A tryptophan on one of the target's helices is the landmark of this site, and the starting binder surrounds it with side chains. Nearby, helix and strand residues form a largely hydrophobic pocket. The target is an antibiotic biosynthesis monooxygenase from an unclassified Herbaspirillum, and the binder is a 124-residue nanobody.

Target sequence: MQKILISYSTRPERADENADLIRDVFDELRKTAPEGLRYMALRAANGQFFHFLQAPEGVEPFAQSEAFASFQWDIRTRLLAPAQRLDVTVVGSYGMTDDDS

Starting nanobody: QVQLVESGGGLVQAGDSLRLACAASGITISDAMVGWFRQAPGKEREYIARISRRSDRTYYADSVKGRYTISRDNAKNTAYLQMNSLKPEDTANYYCAAMSKVYFDDIGDGSFYWGQGTQVTVSS

Every structure here, and every gain, loss or tie, is a computational estimate rather than a measurement. Numbering is sequential along each chain, with no antibody scheme. The landmark is target Trp73, and the pocket receives the binder's third binding loop, CDR3. Each candidate alters the parent sequence, the best binder so far, and is compared with it.

Q: Does glycine in place of Asp109 make a poorer binder than the parent sequence?

A: No, predicted binding is about equal, and the parent stays. This CDR3 position trades a salt bridge with target Arg76 for a backbone hydrogen bond to it, so the charge pair seems dispensable.

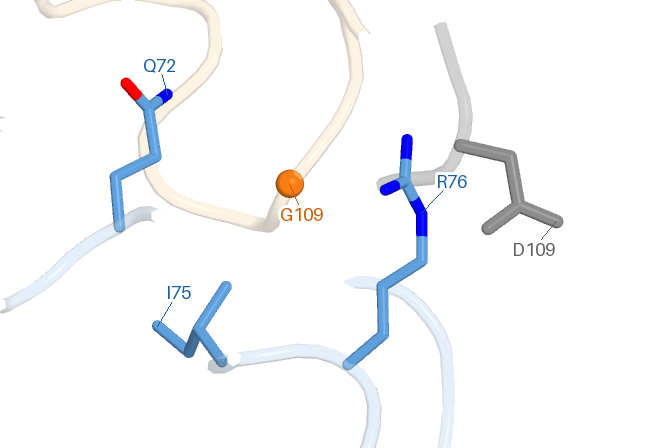
Glycine in place of Asp109 near target Gln72, Ile75 and Arg76, with the old residue gray, the new orange and the target blue. These views use one predicted model apiece and draw its polar contacts as dashes; the text counts only contacts that most of the models share.

Q: Alanine in place of Gly35, leucine in place of Phe104 and threonine in place of Ser111: keep or toss?

A: Toss; predicted binding worsens. No reliable bound arrangement emerges. In the parent, Phe104 of CDR3 fills the pocket, Gly35 of CDR1 grazes target Trp73 and Ser111 makes no lasting contact. Losing the ring is a plausible cause, though not an isolated one.

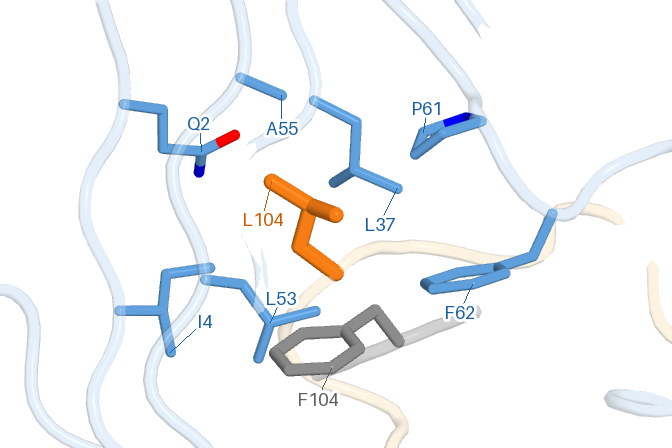
Leucine in place of Phe104, with target Ile4, Leu53 and Phe62.

Q: How would glutamine in place of Lys101, proline in place of Val102 and leucine in place of Ile107 affect engagement?

A: They strengthen modelled engagement, and all three CDR3 changes carry forward. Gln101 rests on target Ala63, which lysine only brushed. Pro102 keeps valine's contacts with target Phe62, Phe68 and Ala69 and may stiffen the loop. Leu107 retains target Tyr8 and exchanges Ile6 for Ile75 and Ala83. The credit cannot be divided.

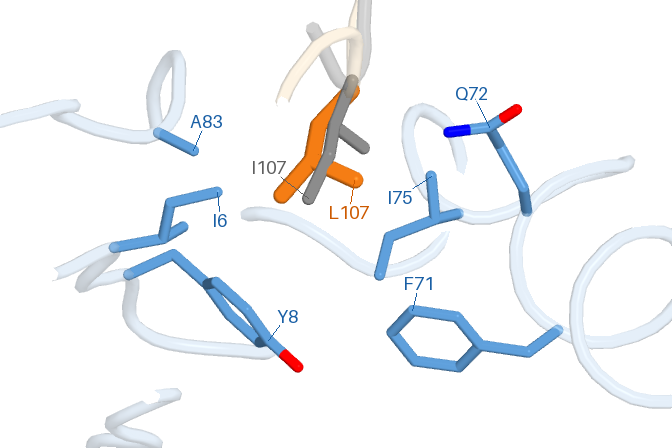
Leucine in place of Ile107, with target Ile6, Tyr8, Ile75 and Ala83.

Q: Is the candidate with tyrosine in place of Val34 and leucine in place of Tyr103 a poorer binder?

A: Yes, it is predicted to be poorer. Position 34 still skims target Trp73, and 103 keeps its contacts with target Glu60 and Gln72. Nearby, binder Phe104 loses a backbone hydrogen bond to target Glu60, perhaps reflecting a shifted loop.

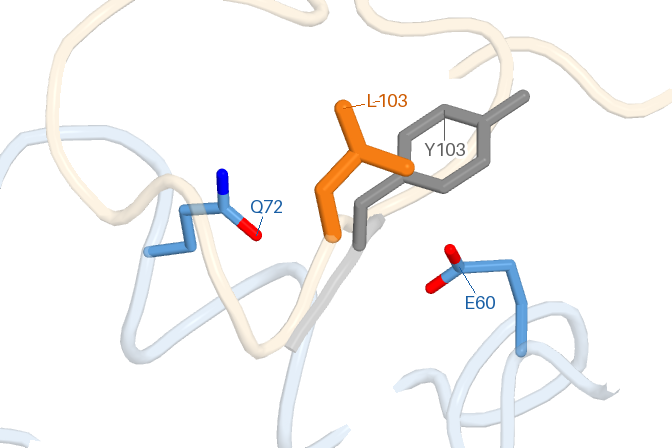
Leucine in place of Tyr103, with target Glu60 and Gln72.

Q: Leucine in place of Arg53, isoleucine in place of Met99 and valine in place of Phe104: keep or toss?

A: Toss; computed binding declines. Position 53, in CDR2, loses its salt bridge with target Glu66, and 99 loses target Ala69. Valine appears too short for the pocket, missing target Ile4, Ile6, Tyr39 and His51. Any of these losses could contribute.

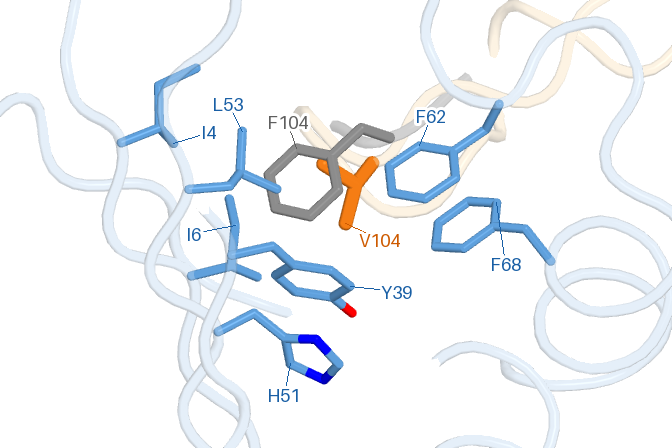
Valine in place of Phe104, with target Ile4, Ile6, Tyr39, His51 and Leu53.

Q: How would leucine in place of Phe104 and phenylalanine in place of Leu107 alter engagement?

A: They weaken predicted engagement. The ring at 107 reaches target Ile6, His51 and Phe68, which position 104 gives up, but neither residue touches target Tyr39. Moving the aromatic group along the loop apparently fails to reproduce its fit.

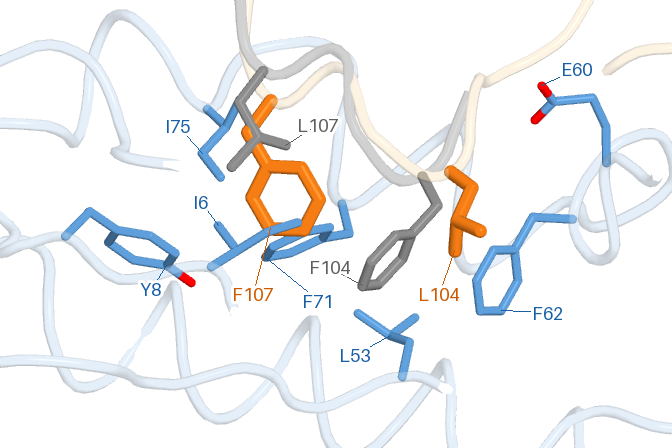
Leucine in place of Phe104 and phenylalanine in place of Leu107, with target Ile6, Tyr8, Leu53 and Phe62.

Q: Do proline in place of Gly35, histidine in place of Pro102 and phenylalanine in place of Ser111 make a poorer binder?

A: Yes, far poorer by prediction, with no dependable placement on the target. In the parent, Pro102 lies against target Phe62, Phe68 and Ala69, and Ser111 hydrogen-bonds to target Gln72. Larger rings might crowd these spots, and proline might strain the backbone at 35.

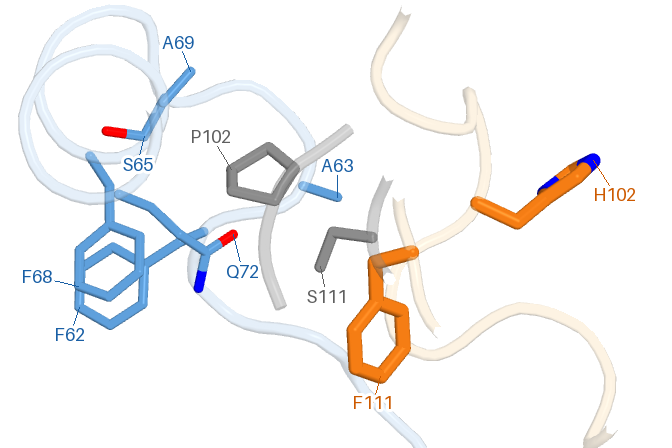
Histidine in place of Pro102 and phenylalanine in place of Ser111, with target Phe62, Phe68 and Gln72.

Q: Valine in place of Phe104, threonine in place of Asp105 and tyrosine in place of Asp109: keep or toss?

A: Toss; expected binding falls. Valine again reaches only part of the pocket, and threonine cannot keep the salt bridge to target Arg85. Tyrosine's new packing against target Arg76 and Pro82 seems not to compensate.

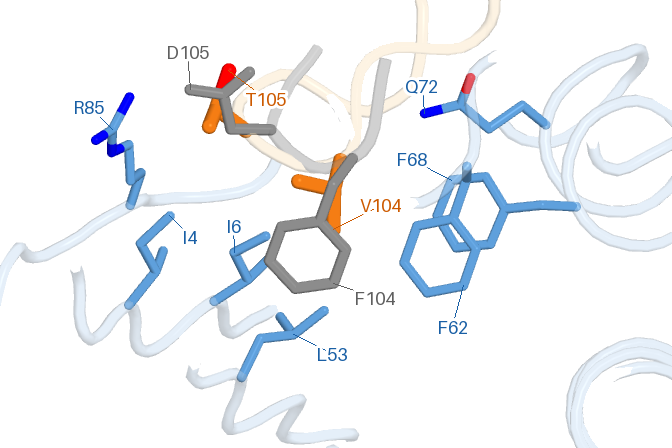
Valine in place of Phe104 and threonine in place of Asp105, with target Leu53, Phe62 and Arg85.

Q: What does glutamine in place of Arg50 do to engagement?

A: It greatly weakens modelled engagement, leaving the complex uncertain. This CDR2 arginine lies against target Ser70 and Trp73. Its long chain and flat, positive tip suit a tryptophan ring, and the shorter, neutral glutamine probably cannot stand in.

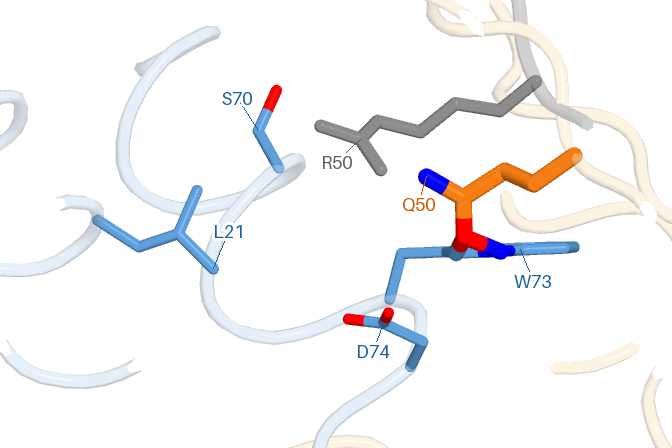
Glutamine in place of Arg50, with target Ser70, Trp73 and Asp74.

Q: Is binding poorer with tryptophan in place of Arg50, threonine in place of Met99 and methionine in place of Phe112?

A: Yes, predicted binding is far poorer, and no trustworthy complex forms. All three original residues touch target Trp73, so changing their shapes together likely disrupts its enclosure.

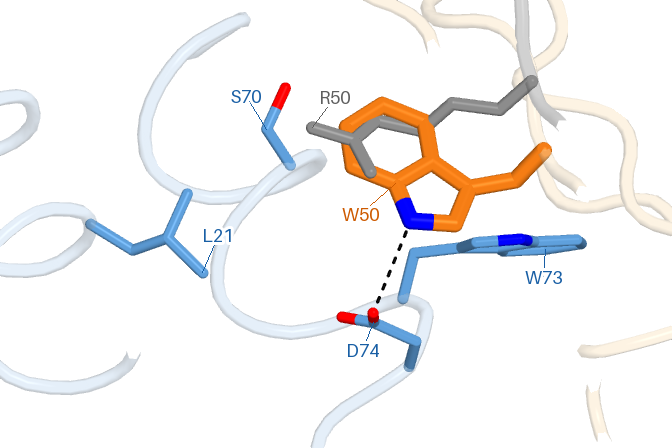
Tryptophan in place of Arg50, with target Ser70, Trp73 and Asp74.

Q: Serine in place of Asp105: keep or toss?

A: Either; computed binding is about the same, so the parent stays. Serine still touches target Arg85, giving up the salt bridge but also removing a negative charge near target Glu60. Those effects may cancel.

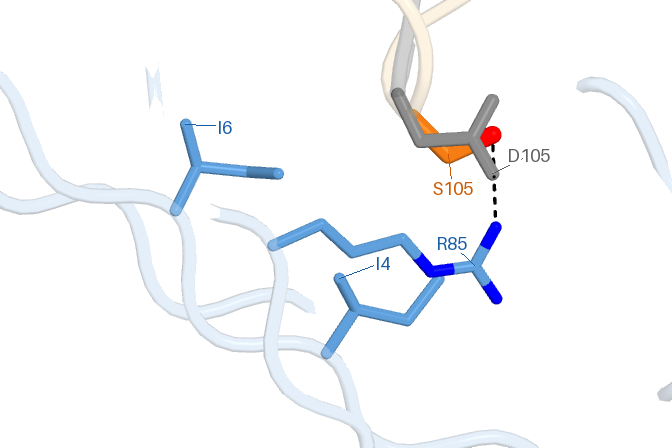
Serine in place of Asp105, with target Ile4, Ile6 and Arg85.

Q: How would lysine in place of Leu107 affect engagement?

A: It weakens predicted engagement. Leucine nestles against target Tyr8, Ile75 and Ala83, whereas lysine finds no stable partner. Burying a charge in this greasy patch is probably too costly.

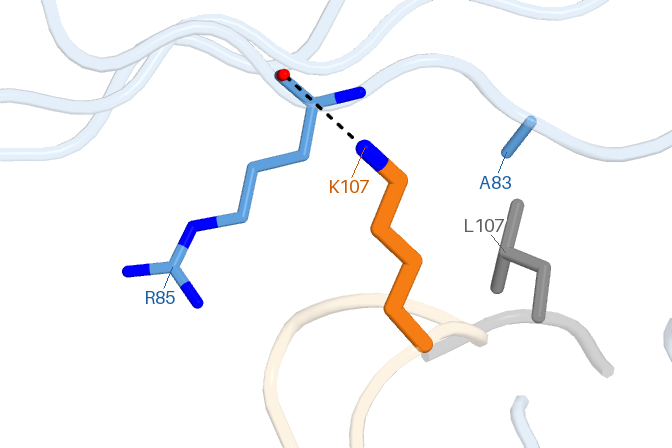
Lysine in place of Leu107, with target Ala83 and Arg85.

Q: Do lysine in place of Arg53, alanine in place of Asp106 and leucine in place of Ser111 make a poorer binder?

A: No, the prediction is roughly a tie, and the parent stays. Position 53 loses its salt bridge to target Glu66, and 111 its hydrogen bond to target Gln72. Backbone hydrogen bonds from 53 and 106 persist, which may explain the tolerance.

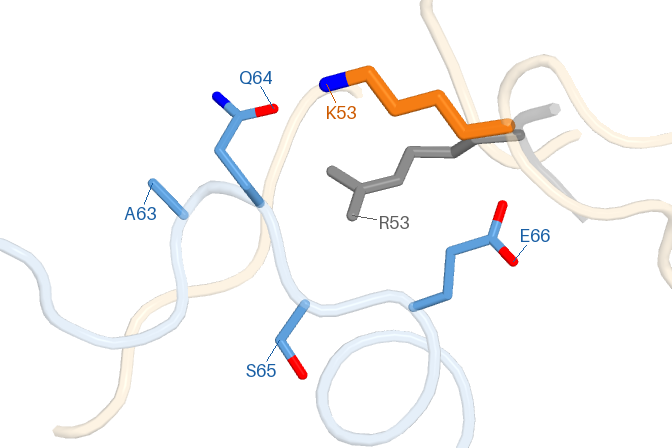
Lysine in place of Arg53, with target Ala63, Gln64 and Glu66.

Q: Aspartate in place of Gly108 and proline in place of Gly110: keep or toss?

A: Keep; predicted binding improves greatly, and both join the parent sequence. Neither CDR3 glycine holds a steady contact. Asp108 now hydrogen-bonds to the backbone of target Ala83, Pro110 leans on target Gln72 and Arg76, and binder Leu107 gains target His51, Phe68 and Phe71. Replacing flexible glycines may steady the loop, though their separate effects are unknown.

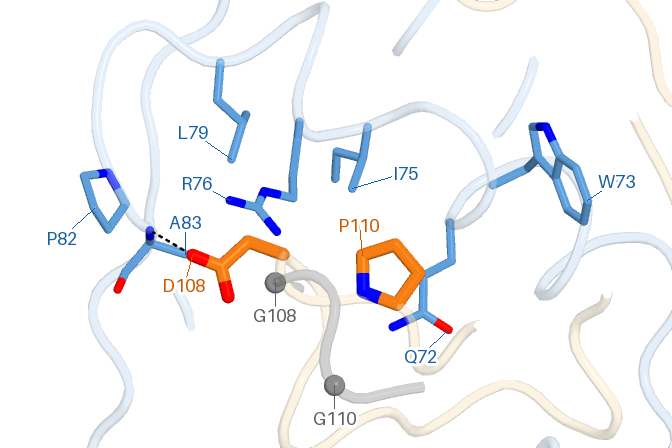
Aspartate in place of Gly108 and proline in place of Gly110, with target Gln72, Arg76 and Ala83.

Q: How would serine in place of Ala98 and isoleucine in place of Phe104 alter engagement?

A: They sharply weaken computed engagement. Position 98 only brushes target Trp73 either way, while isoleucine loses target Ile4, Tyr39 and His51. An underfilled pocket is the likelier explanation, although serine could affect the loop's base.

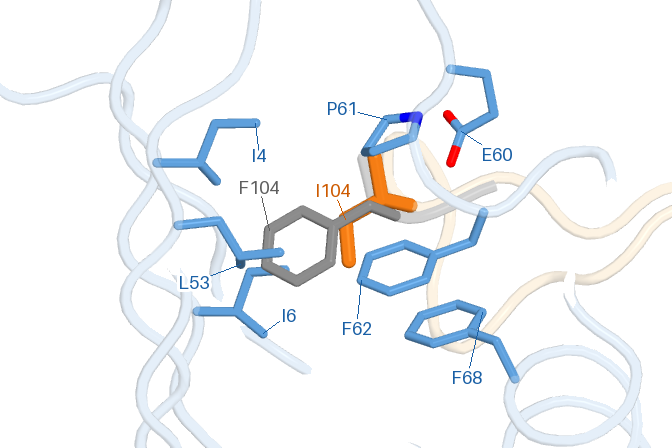
Isoleucine in place of Phe104, with target Ile6, Leu53, Phe62 and Phe68.

Q: Is the candidate with alanine in place of Met33 a poorer binder?

A: Yes, it is predicted to be far poorer. This CDR1 methionine spans target Ala69, Ser70 and Trp73, while alanine reaches only the tryptophan. A long nonpolar side chain seems necessary to cover this face of the helix.

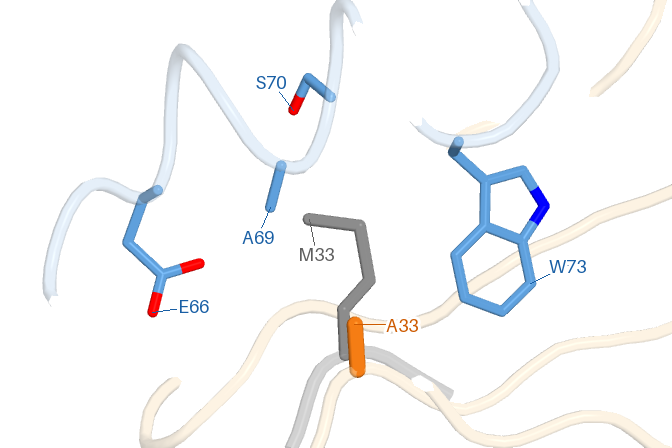
Alanine in place of Met33, with target Ala69, Ser70 and Trp73.

Q: Alanine in place of Val34, proline in place of Arg53 and isoleucine in place of Leu107: keep or toss?

A: Either; modelled binding hardly moves, and the parent stays. Position 34 remains peripheral, and proline touches target Glu66 without arginine's polar bonds. Isoleucine loses target Tyr8 and Ile75 but keeps the remaining pocket contacts. New hydrogen bonds from binder Arg50 to target Ser70 may offset the losses.

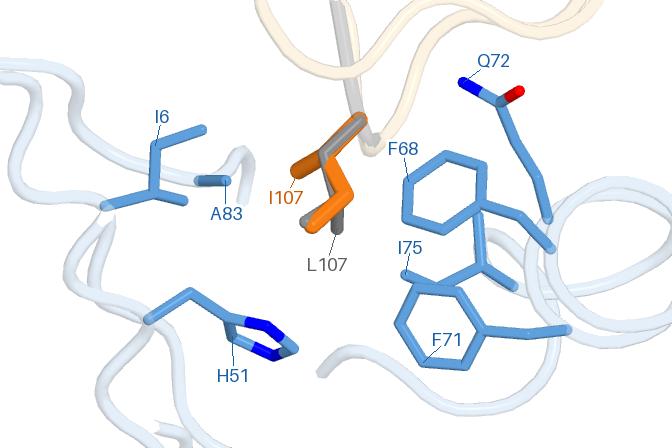
Isoleucine in place of Leu107, with target Ile6, His51, Phe68 and Phe71.

Q: What do proline in place of Gly35, asparagine in place of Tyr59 and valine in place of Pro110 do to engagement?

A: They greatly weaken expected engagement. Pro35 presses on target Trp73, position 59 in CDR2 loses a faint touch on target Ser70, and Val110 trades target Arg76 for Trp73. These contacts do not explain so large a drop; altered backbone geometry might.

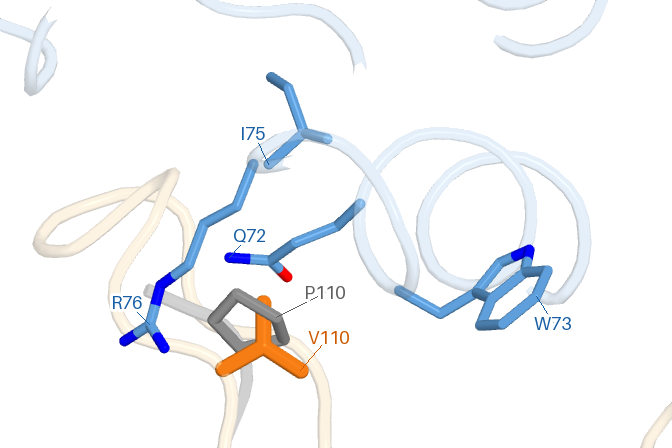
Valine in place of Pro110, with target Gln72, Trp73 and Arg76.

Q: Does serine in place of Asp106 make a poorer binder?

A: No, it is predicted to bind better, and the change is kept. The backbone hydrogen bond to target Gln72 persists, while binder Asp105 loses its salt bridge with target Arg85 and approaches the like-charged target Glu60. The contacts do not account for the gain.

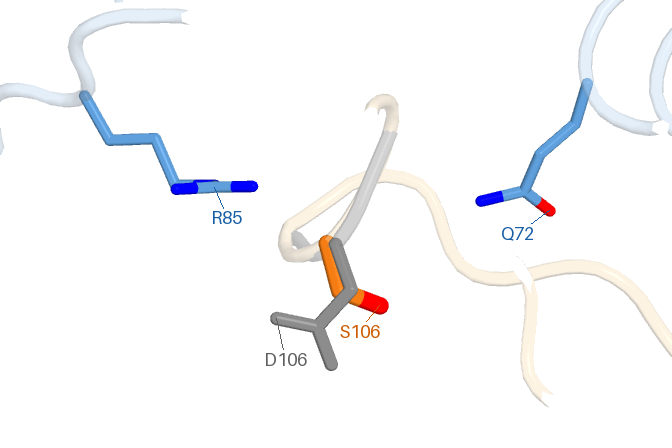
Serine in place of Asp106, with target Gln72 and Arg85.

That candidate is the best overall, predicted to bind far better than the start. It carries Gln101, Pro102, Ser106, Leu107, Asp108 and Pro110, all in CDR3.

Final nanobody: QVQLVESGGGLVQAGDSLRLACAASGITISDAMVGWFRQAPGKEREYIARISRRSDRTYYADSVKGRYTISRDNAKNTAYLQMNSLKPEDTANYYCAAMSQPYFDSLDDPSFYWGQGTQVTVSS

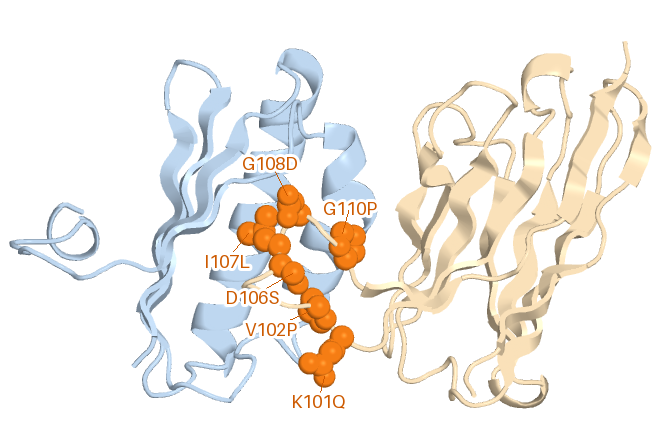
The final complex, with the target pale blue, the binder pale orange and the side chains that differ from the start as orange spheres.

The predictions favor a binder that encloses target Trp73, here using Met33, Phe37, Tyr47, Arg50, Ala97, Met99 and Phe112. Single changes most directly support the long nonpolar side chain at 33 and the arginine at 50. In the pocket, they favor phenylalanine at binder position 104 and a branched hydrophobic residue at 107. Every candidate lacking Phe104 fares worse, although each carries other changes too.

Around those anchors, the predictions favor a CDR3 with prolines at 102 and 110 and aspartate at 108, each gained alongside other changes, plus serine at 106. Salt bridges from binder positions 53, 105 and 109 appear negotiable. The changes to avoid are shortening 33 or 50, putting a smaller aliphatic residue at 104, placing lysine at 107 and, less certainly, replacing Gly35.